The starting design is a 64-residue minibinder against Hcp, the type VI secretion system tube protein from Burkholderiales. It lays one strand alongside a target strand and rests its helix on neighboring side chains. All structures and binding effects described here are computational predictions, not measurements.

Target sequence: MSTQIFLHIEVQGRNITGEATTSGYEGEIEVNSFELGMEVRGTSSQTGTTKRQLSYGNLSITKYYDKASVNLARALERDAVFDHLRLTVDQHRIETQQQKDQSPIMLIELFDGRIEKIDIKLNDGGDKGATIEESIEFSYRKLEVGYVPLDVARRRRQAGMTFSATLPAVD

Starting binder sequence: MDLIVFDIRESFDDDDDDGPPPEEVDIRFVATRDNLEAIFRALLRAFRLVQRRGGRVTVKVRNA

Here is the predicted structure of the unmutated complex.
């Protein structure tokens, strides 16, 4: 009944453990929201020609402060590379039924990236009282977006529909 | 009731380099079991279209 968005992240071969207790997501990080974008545009160049540049935006998430927060901060401080990040949007928990094994989920996966920024904010929460929420930005070398059943998502990403992009090499 | 909201902002380049900038469209979906696949397909199409033809797409996903 709680969150529908979960984060799994491996930094240098080691998972960063969160506090999720939801079946199938035990120990993952509960996420409040995320944002991802991409842009391809022509540049007004100093050489007078227009060139297409592909730009993938960092993944931005929000989450409440939890036990993963210290390890995420440590990874930022050390400029550590994460090997794999998986963000799961689980729809069947919204609908609370029946074809759980057949319900679609959305996956966003990032590879070979870094934590770029962590902002911690005390929200007064209005009527709900204060909470500690943080925003985290992730860069990456490769992005995959998929839609798969939950059981398949754990082992067989290719069984669903996917979109993938590898960021171009830097100069 | 916990609802997932997809906010998609998109614009796609046209072939006219001298024309006005492409219009940006904001689309909000409230995800249900009946429409999640359609939302994902729309997002996937937008990413692929931007990748091929140029433009911009951003998706924000949150609990309502």
């Amino acid at each position: 009944m709680s969150t529908q968005i979960f984060l799994h992240i491996e930094v240098q071969g080691r998972n960063i453990t969160g506090e999720a207790t939801t079946s199938g997501y035990e120990g993952e990080i509960e996420v409040n929201s995320f944002e991802l974008g991409m842009e391809v545009r022509g540049t007004s160049s100093q050489t007078g020609t227009t060139k297409r540049q592909l730009s993938y935006g960092n993944l931005s998430i929000t989450k409440y402060y939890d036990k993963a927060s210290v390890n995420l901060a440590r990874a930022l401080e050390r400029d550590a590379v994460f090997d794999h990040l998986r963000l799961t949007v689980d729809q069947h928990r919204i609908e609370t039924q029946q074809q759980k094994d057949q319900s679609p989920i959305m996956l966003i996966e990032l590879f070979d990236g870094r934590i770029e920024k962590i902002d911690i904010k005390l929200n007064d929460g209005g009527d709900k009282g204060a909470t500690i929420e943080e925003s985290i930005e992730f860069s990456y070398r490769k992005l995959e977006v998929g839609y798969v059943p939950l059981d398949v998502a754990r082992r067989r990403r290719q069984a669903g529909m996917t979109f993938s992009a590898t960021l171009p090499a830097v100069d | 009731m916990d609802l997932i909201v997809f906010d998609i902002r998109e614009s796609f380049d046209d072939d006219d380099d001298d024309g006005p900038p492409p219009e940006e469209v904001d689309i909000r979906f409230v995800a249900t079991r009946d429409n999640l696949e359609a939302i994902f397909r729309a997002l996937l199409r937008a990413f692929r279209l931007v990748q091929r033809r140029g433009g911009r797409v951003t998706v924000k996903v949150r609990n309502a």

Binder G55 and third-strand residues V57, V59, V61 and N63 form backbone hydrogen bonds with target V40, M38, L36, F34 and N32, respectively. On the binder helix, F40, L44 and F47 cover a largely nonpolar target surface that includes M38, M106, Y147, M161 and F163. Binder I4 and F6, on the first strand, meet target V89. Each variant mutates the incumbent, meaning the best binder so far.

## Variant 1

The E37L+G55V variant is predicted to bind far less strongly than the incumbent. Helix residue E37 originally touches target Y147, and loop residue G55 pairs with target V40, but the variant cannot be placed reliably. Valine may resist a backbone shape that glycine allows, although neither mutation is tested alone.

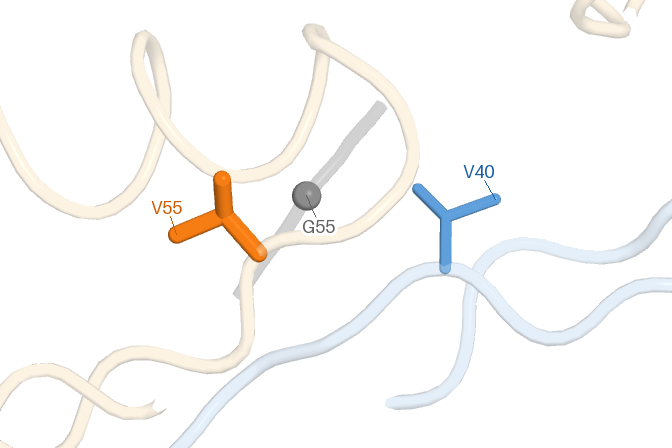
G55V near target V40, with the old side chain in gray, the new one in orange and the target in blue. Only one of the repeated predictions is pictured each time, with dashes for its possible hydrogen bonds; the text counts only contacts that most of the models share.

## Variant 2

Versus the incumbent, R56L+R62Q is expected to be much the weaker binder. These third-strand arginines contact target E39 and S33, respectively. Leucine cannot keep the salt bridge to target E39, which may contribute, but no dependable complex emerges to confirm this.

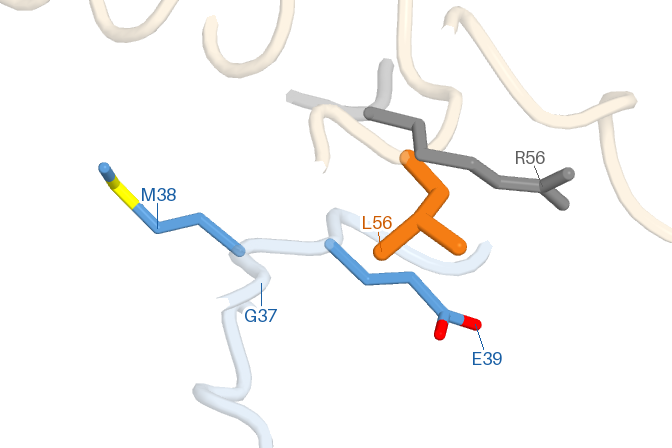
R56L beside target G37, M38 and E39.

## Variant 3

Variant E37R+V61M behaves in the models as a severely compromised binder. It reverses a charge beside target Y147, lengthens the strand side chain against target F34, and has no well-defined binding mode. Either the new charge or crowding by methionine could be responsible.

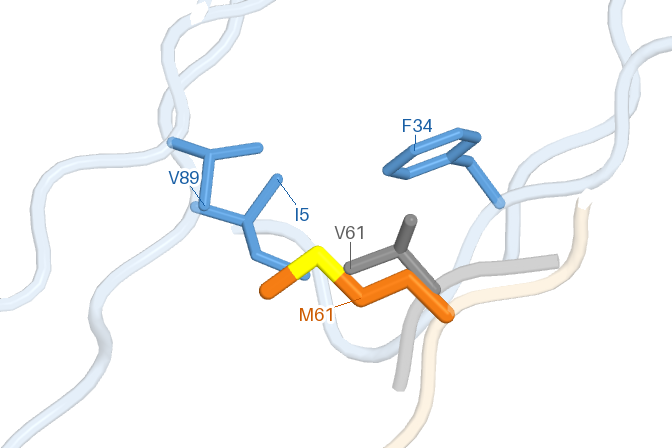
V61M with target I5, F34 and V89.

## Variant 4

The F47I+R56Q complex is predicted to be less tight than the incumbent's. Helix residue I47 still meets target M38 and F163, while Q56 touches target E39 without the former salt bridge. The lost charge pairing and the smaller hydrophobic side chain are both plausible costs.

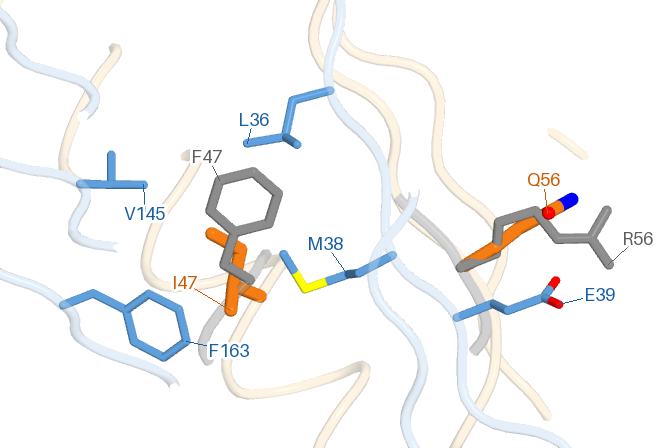
F47I and R56Q among target M38, E39 and F163.

## Variant 5

It seems from the models that F6D+F40I+F47M binds far less strongly than the incumbent. The replaced rings together cover target M38, V89, M106, Y147 and F163, and the variant's placement is uncertain. Removing them while bringing a carboxylate to a nonpolar surface probably undermines hydrophobic packing.

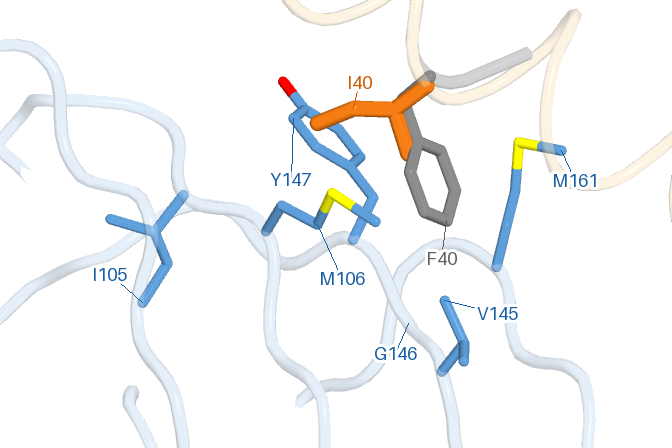
F40I near target M106, Y147 and M161.

## Variant 6

Versus the incumbent, R33P+N63V is predicted to be the stronger binder, and both mutations are carried forward. Loop residue R33 only grazes the target, whereas P33 rests against target Q91 and R93. V63 keeps the backbone bond to target N32 and adds nonpolar contact with target I5. Either gain might outweigh the packing lost between the helix and target E39 and F163.

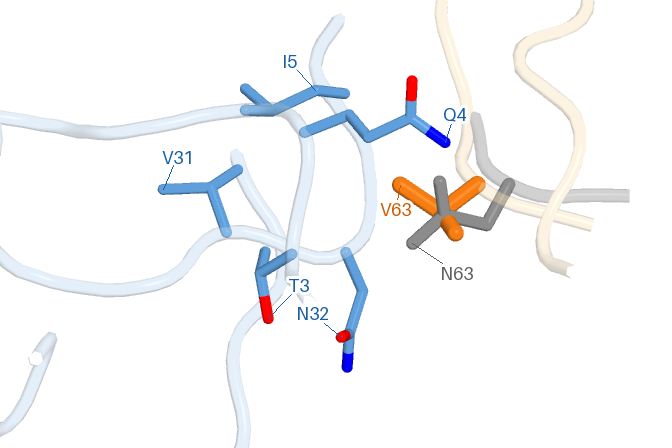
N63V beside target I5, V31 and N32.

## Variant 7

Variant L3R+L44V is modelled as an improved binder and becomes the incumbent. First-strand residue 3 loses its marginal contact with target Q4, and V44 meets target F163 as leucine did. Binder Q51 regains contact with target F163, but these small shifts do not clearly explain the gain.

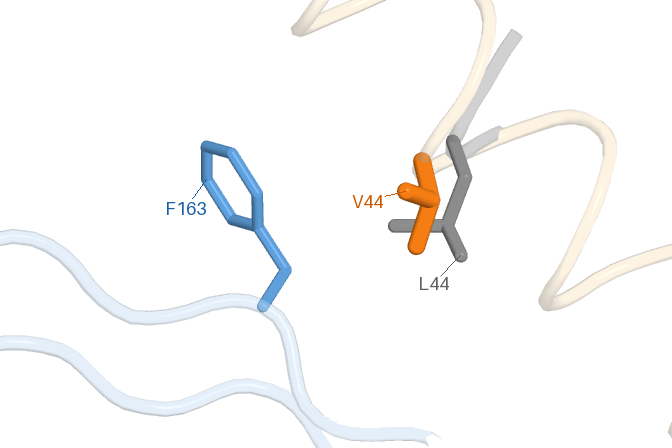
L44V next to target F163.

## Variant 8

The F6E+K60R complex is computed to be far less tight than the incumbent's. On the third strand, R60 turns simple contact with target E35 into a salt bridge, but E6 loses the ring's packing against target V89 and M106. The new charge pair apparently cannot repay the loss of a hydrophobic anchor.

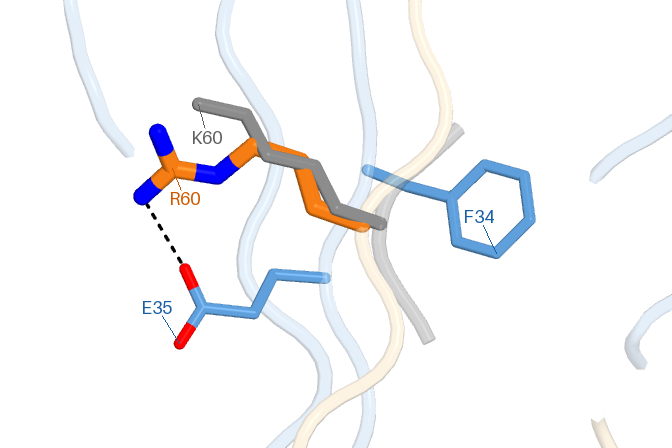
K60R with target F34 and E35.

## Variant 9

The models suggest that D13P+P33Y+V63I binds about as strongly as the incumbent, which is retained. Loop residue P13 loses aspartate's hydrogen bond to target G42. Y33 trades target Q91 for R93, S103 and a hydrogen bond to the Q102 backbone, while I63 additionally reaches target T3. Gains and losses may cancel.

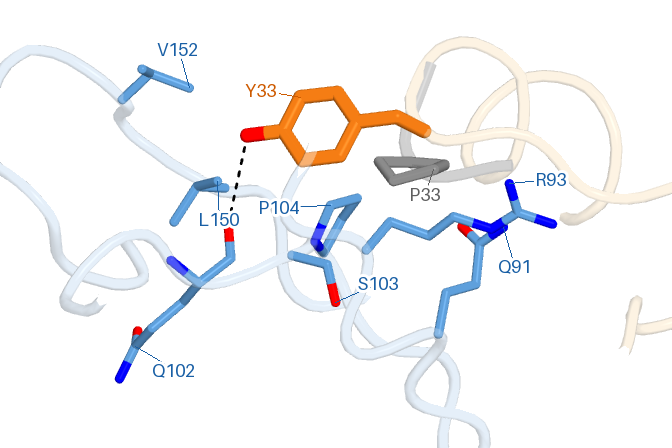
P33Y among target Q91, R93, Q102 and S103.

## Variant 10

Against the incumbent, A31T+R56K is expected to be the weaker binder. Loop residue T31 engages target Q91 more than alanine does, but binder P33 loses that contact and binder V59 stops packing against target L36. K56 touches target E39 just as R56 does, with no salt bridge in either design, so the cost may lie in the rearranged packing.

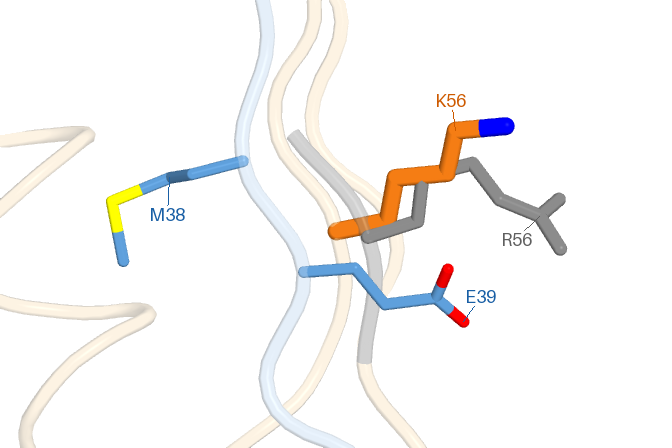
R56K beside target M38 and E39.

## Variant 11

Variant I4M+R48K behaves computationally as a compromised binder. I4 lies against target Q4 and V89, and helix residue R48 against target F163, but neither replacement holds a lasting contact. Binder F6 also leaves target V89 and M106. Preserving hydrophobicity and charge appears insufficient when side-chain shapes change.

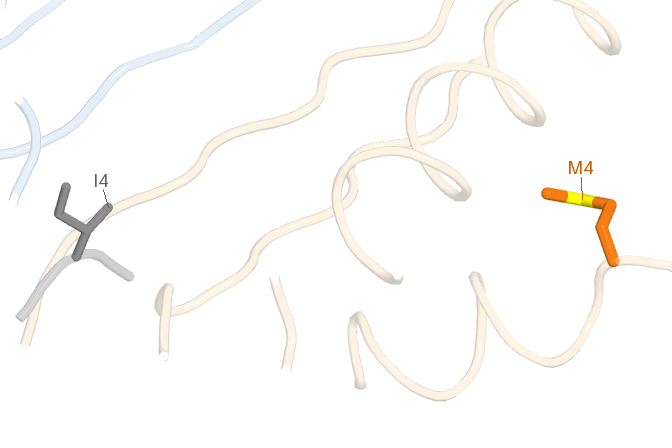
I4M, with the old binder superimposed on the new pose and no target residue near enough to draw.

## Variant 12

The F6Y+E37D+F47Y complex is predicted to be far less tight than the incumbent's. Hydroxyls are added to rings that face target V89, M106, M38 and F163, and the acid beside target Y147 and M161 is shortened. Burying polar groups could be costly, though the modelled arrangement is too uncertain to tell.

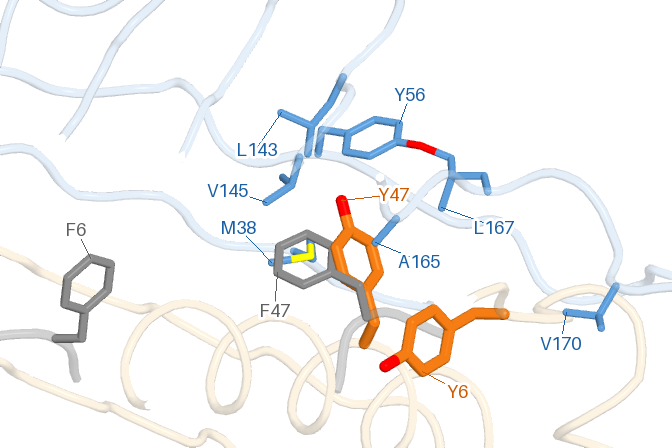
F47Y and F6Y, with target residues including M38, Y56 and V145.

## Variant 13

It seems from the models that Q51R+K60T+V61G binds more strongly than the incumbent, which it replaces. Helix residue R51 keeps glutamine's contacts with target M38, Y56 and F163, and T60 still meets target E35. G61 gives up packing against target F34 but keeps the backbone bond. Binder F6 now reaches target F34, perhaps using the vacated space, and binder D34 gains a salt bridge to target R93. No single mutation can be credited.

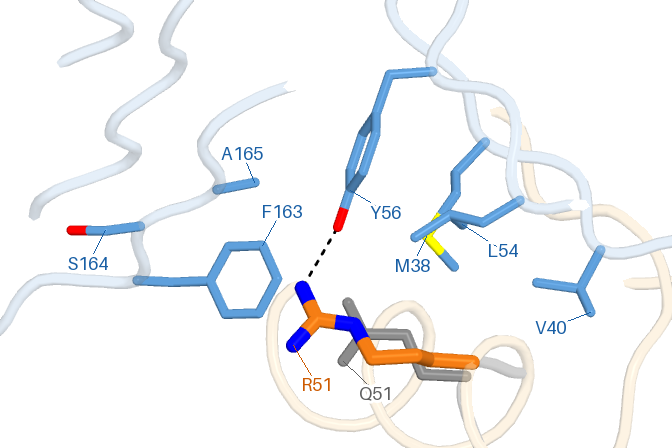
Q51R among target M38, Y56 and F163.

## Variant 14

Versus the incumbent, A31F+P33L+V57Y is predicted to be a far weaker binder. A31 and P33 sit against target Q91, and V57 pairs with target M38. Every replacement is bulkier, so crowding is plausible, but there is no trustworthy bound structure to inspect.

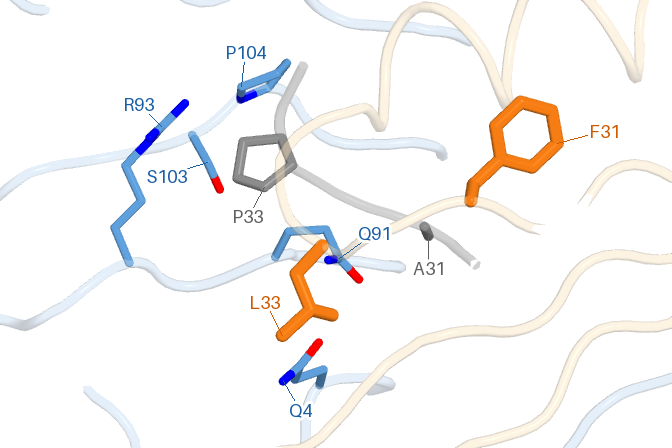
P33L and A31F, overlaid on the earlier design's pose, near target Q91, R93 and P104.

## Variant 15

Variant A31N+G61I+R62F is modelled as a severely compromised binder. The original residues contact target Q91, F34 and S33, respectively, whereas the variant finds no convincing position. Isoleucine might compete with binder F6 for room beside target F34, though the other mutations could also be responsible.

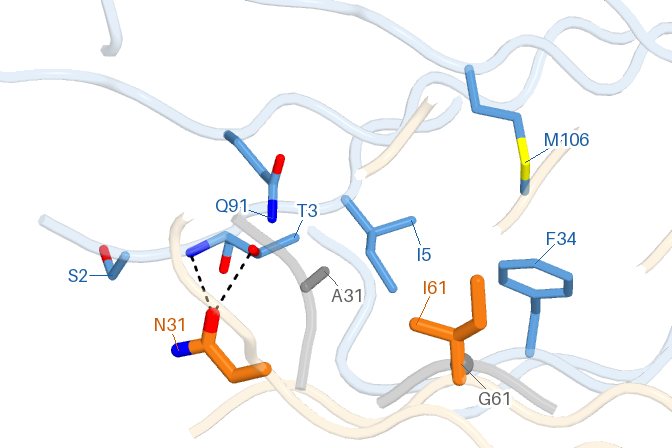
G61I and A31N with target I5, F34 and Q91.

## Variant 16

The D2P+I4V+F40V complex is predicted to be tighter than the incumbent's, and all three mutations are kept. P2 leaves target M1 and S2, and the backbones of P2 and V4 now hydrogen-bond to target Q91. V4 also reaches target V89. V40 gives up target V145, G146 and T162 but gains M106, while binder L43 adds target M106 and binder V44 adds target M161 and T162. Smaller side chains may let the strand and helix settle more closely.

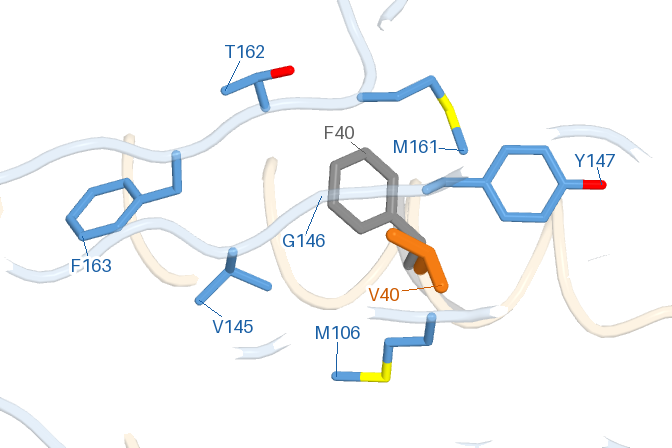
F40V among target M106, V145, Y147 and M161.

## The resulting design

Variant 16 is the best design overall and is predicted to bind far more strongly than the starting design. It carries D2P+L3R+I4V+R33P+F40V+L44V+Q51R+K60T+V61G+N63V.

Final binder sequence: MPRVVFDIRESFDDDDDDGPPPEEVDIRFVATPDNLEAIVRALVRAFRLVRRRGGRVTVTGRVA

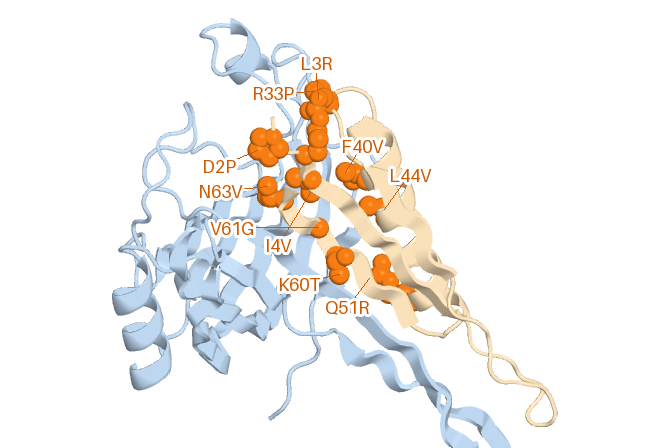
The final complex, with the target in pale blue, the binder in pale orange and side chains that differ from the start as orange spheres.

The predictions favor a binder that pairs its backbone with target N32 to V40 through positions 55, 57, 59, 61 and 63, using glycine or compact nonpolar side chains. They favor phenylalanine at binder position 6, against target F34, V89 and M106, and at position 47, against target M38 and F163. Valine suits binder positions 4, 40 and 44, and proline suits positions 2 and 33 beside target Q91. Binder R48 and R51 combine packing against target F163 with hydrogen bonds nearby.

The predictions disfavor polar or charged replacements for binder F6, side chains larger than valine at position 61, and added bulk at 31, 55 or 57. Every variant replacing binder E37, F47 or R56 also fares worse. Because the mutations always occur in combination, each of these preferences remains an inference.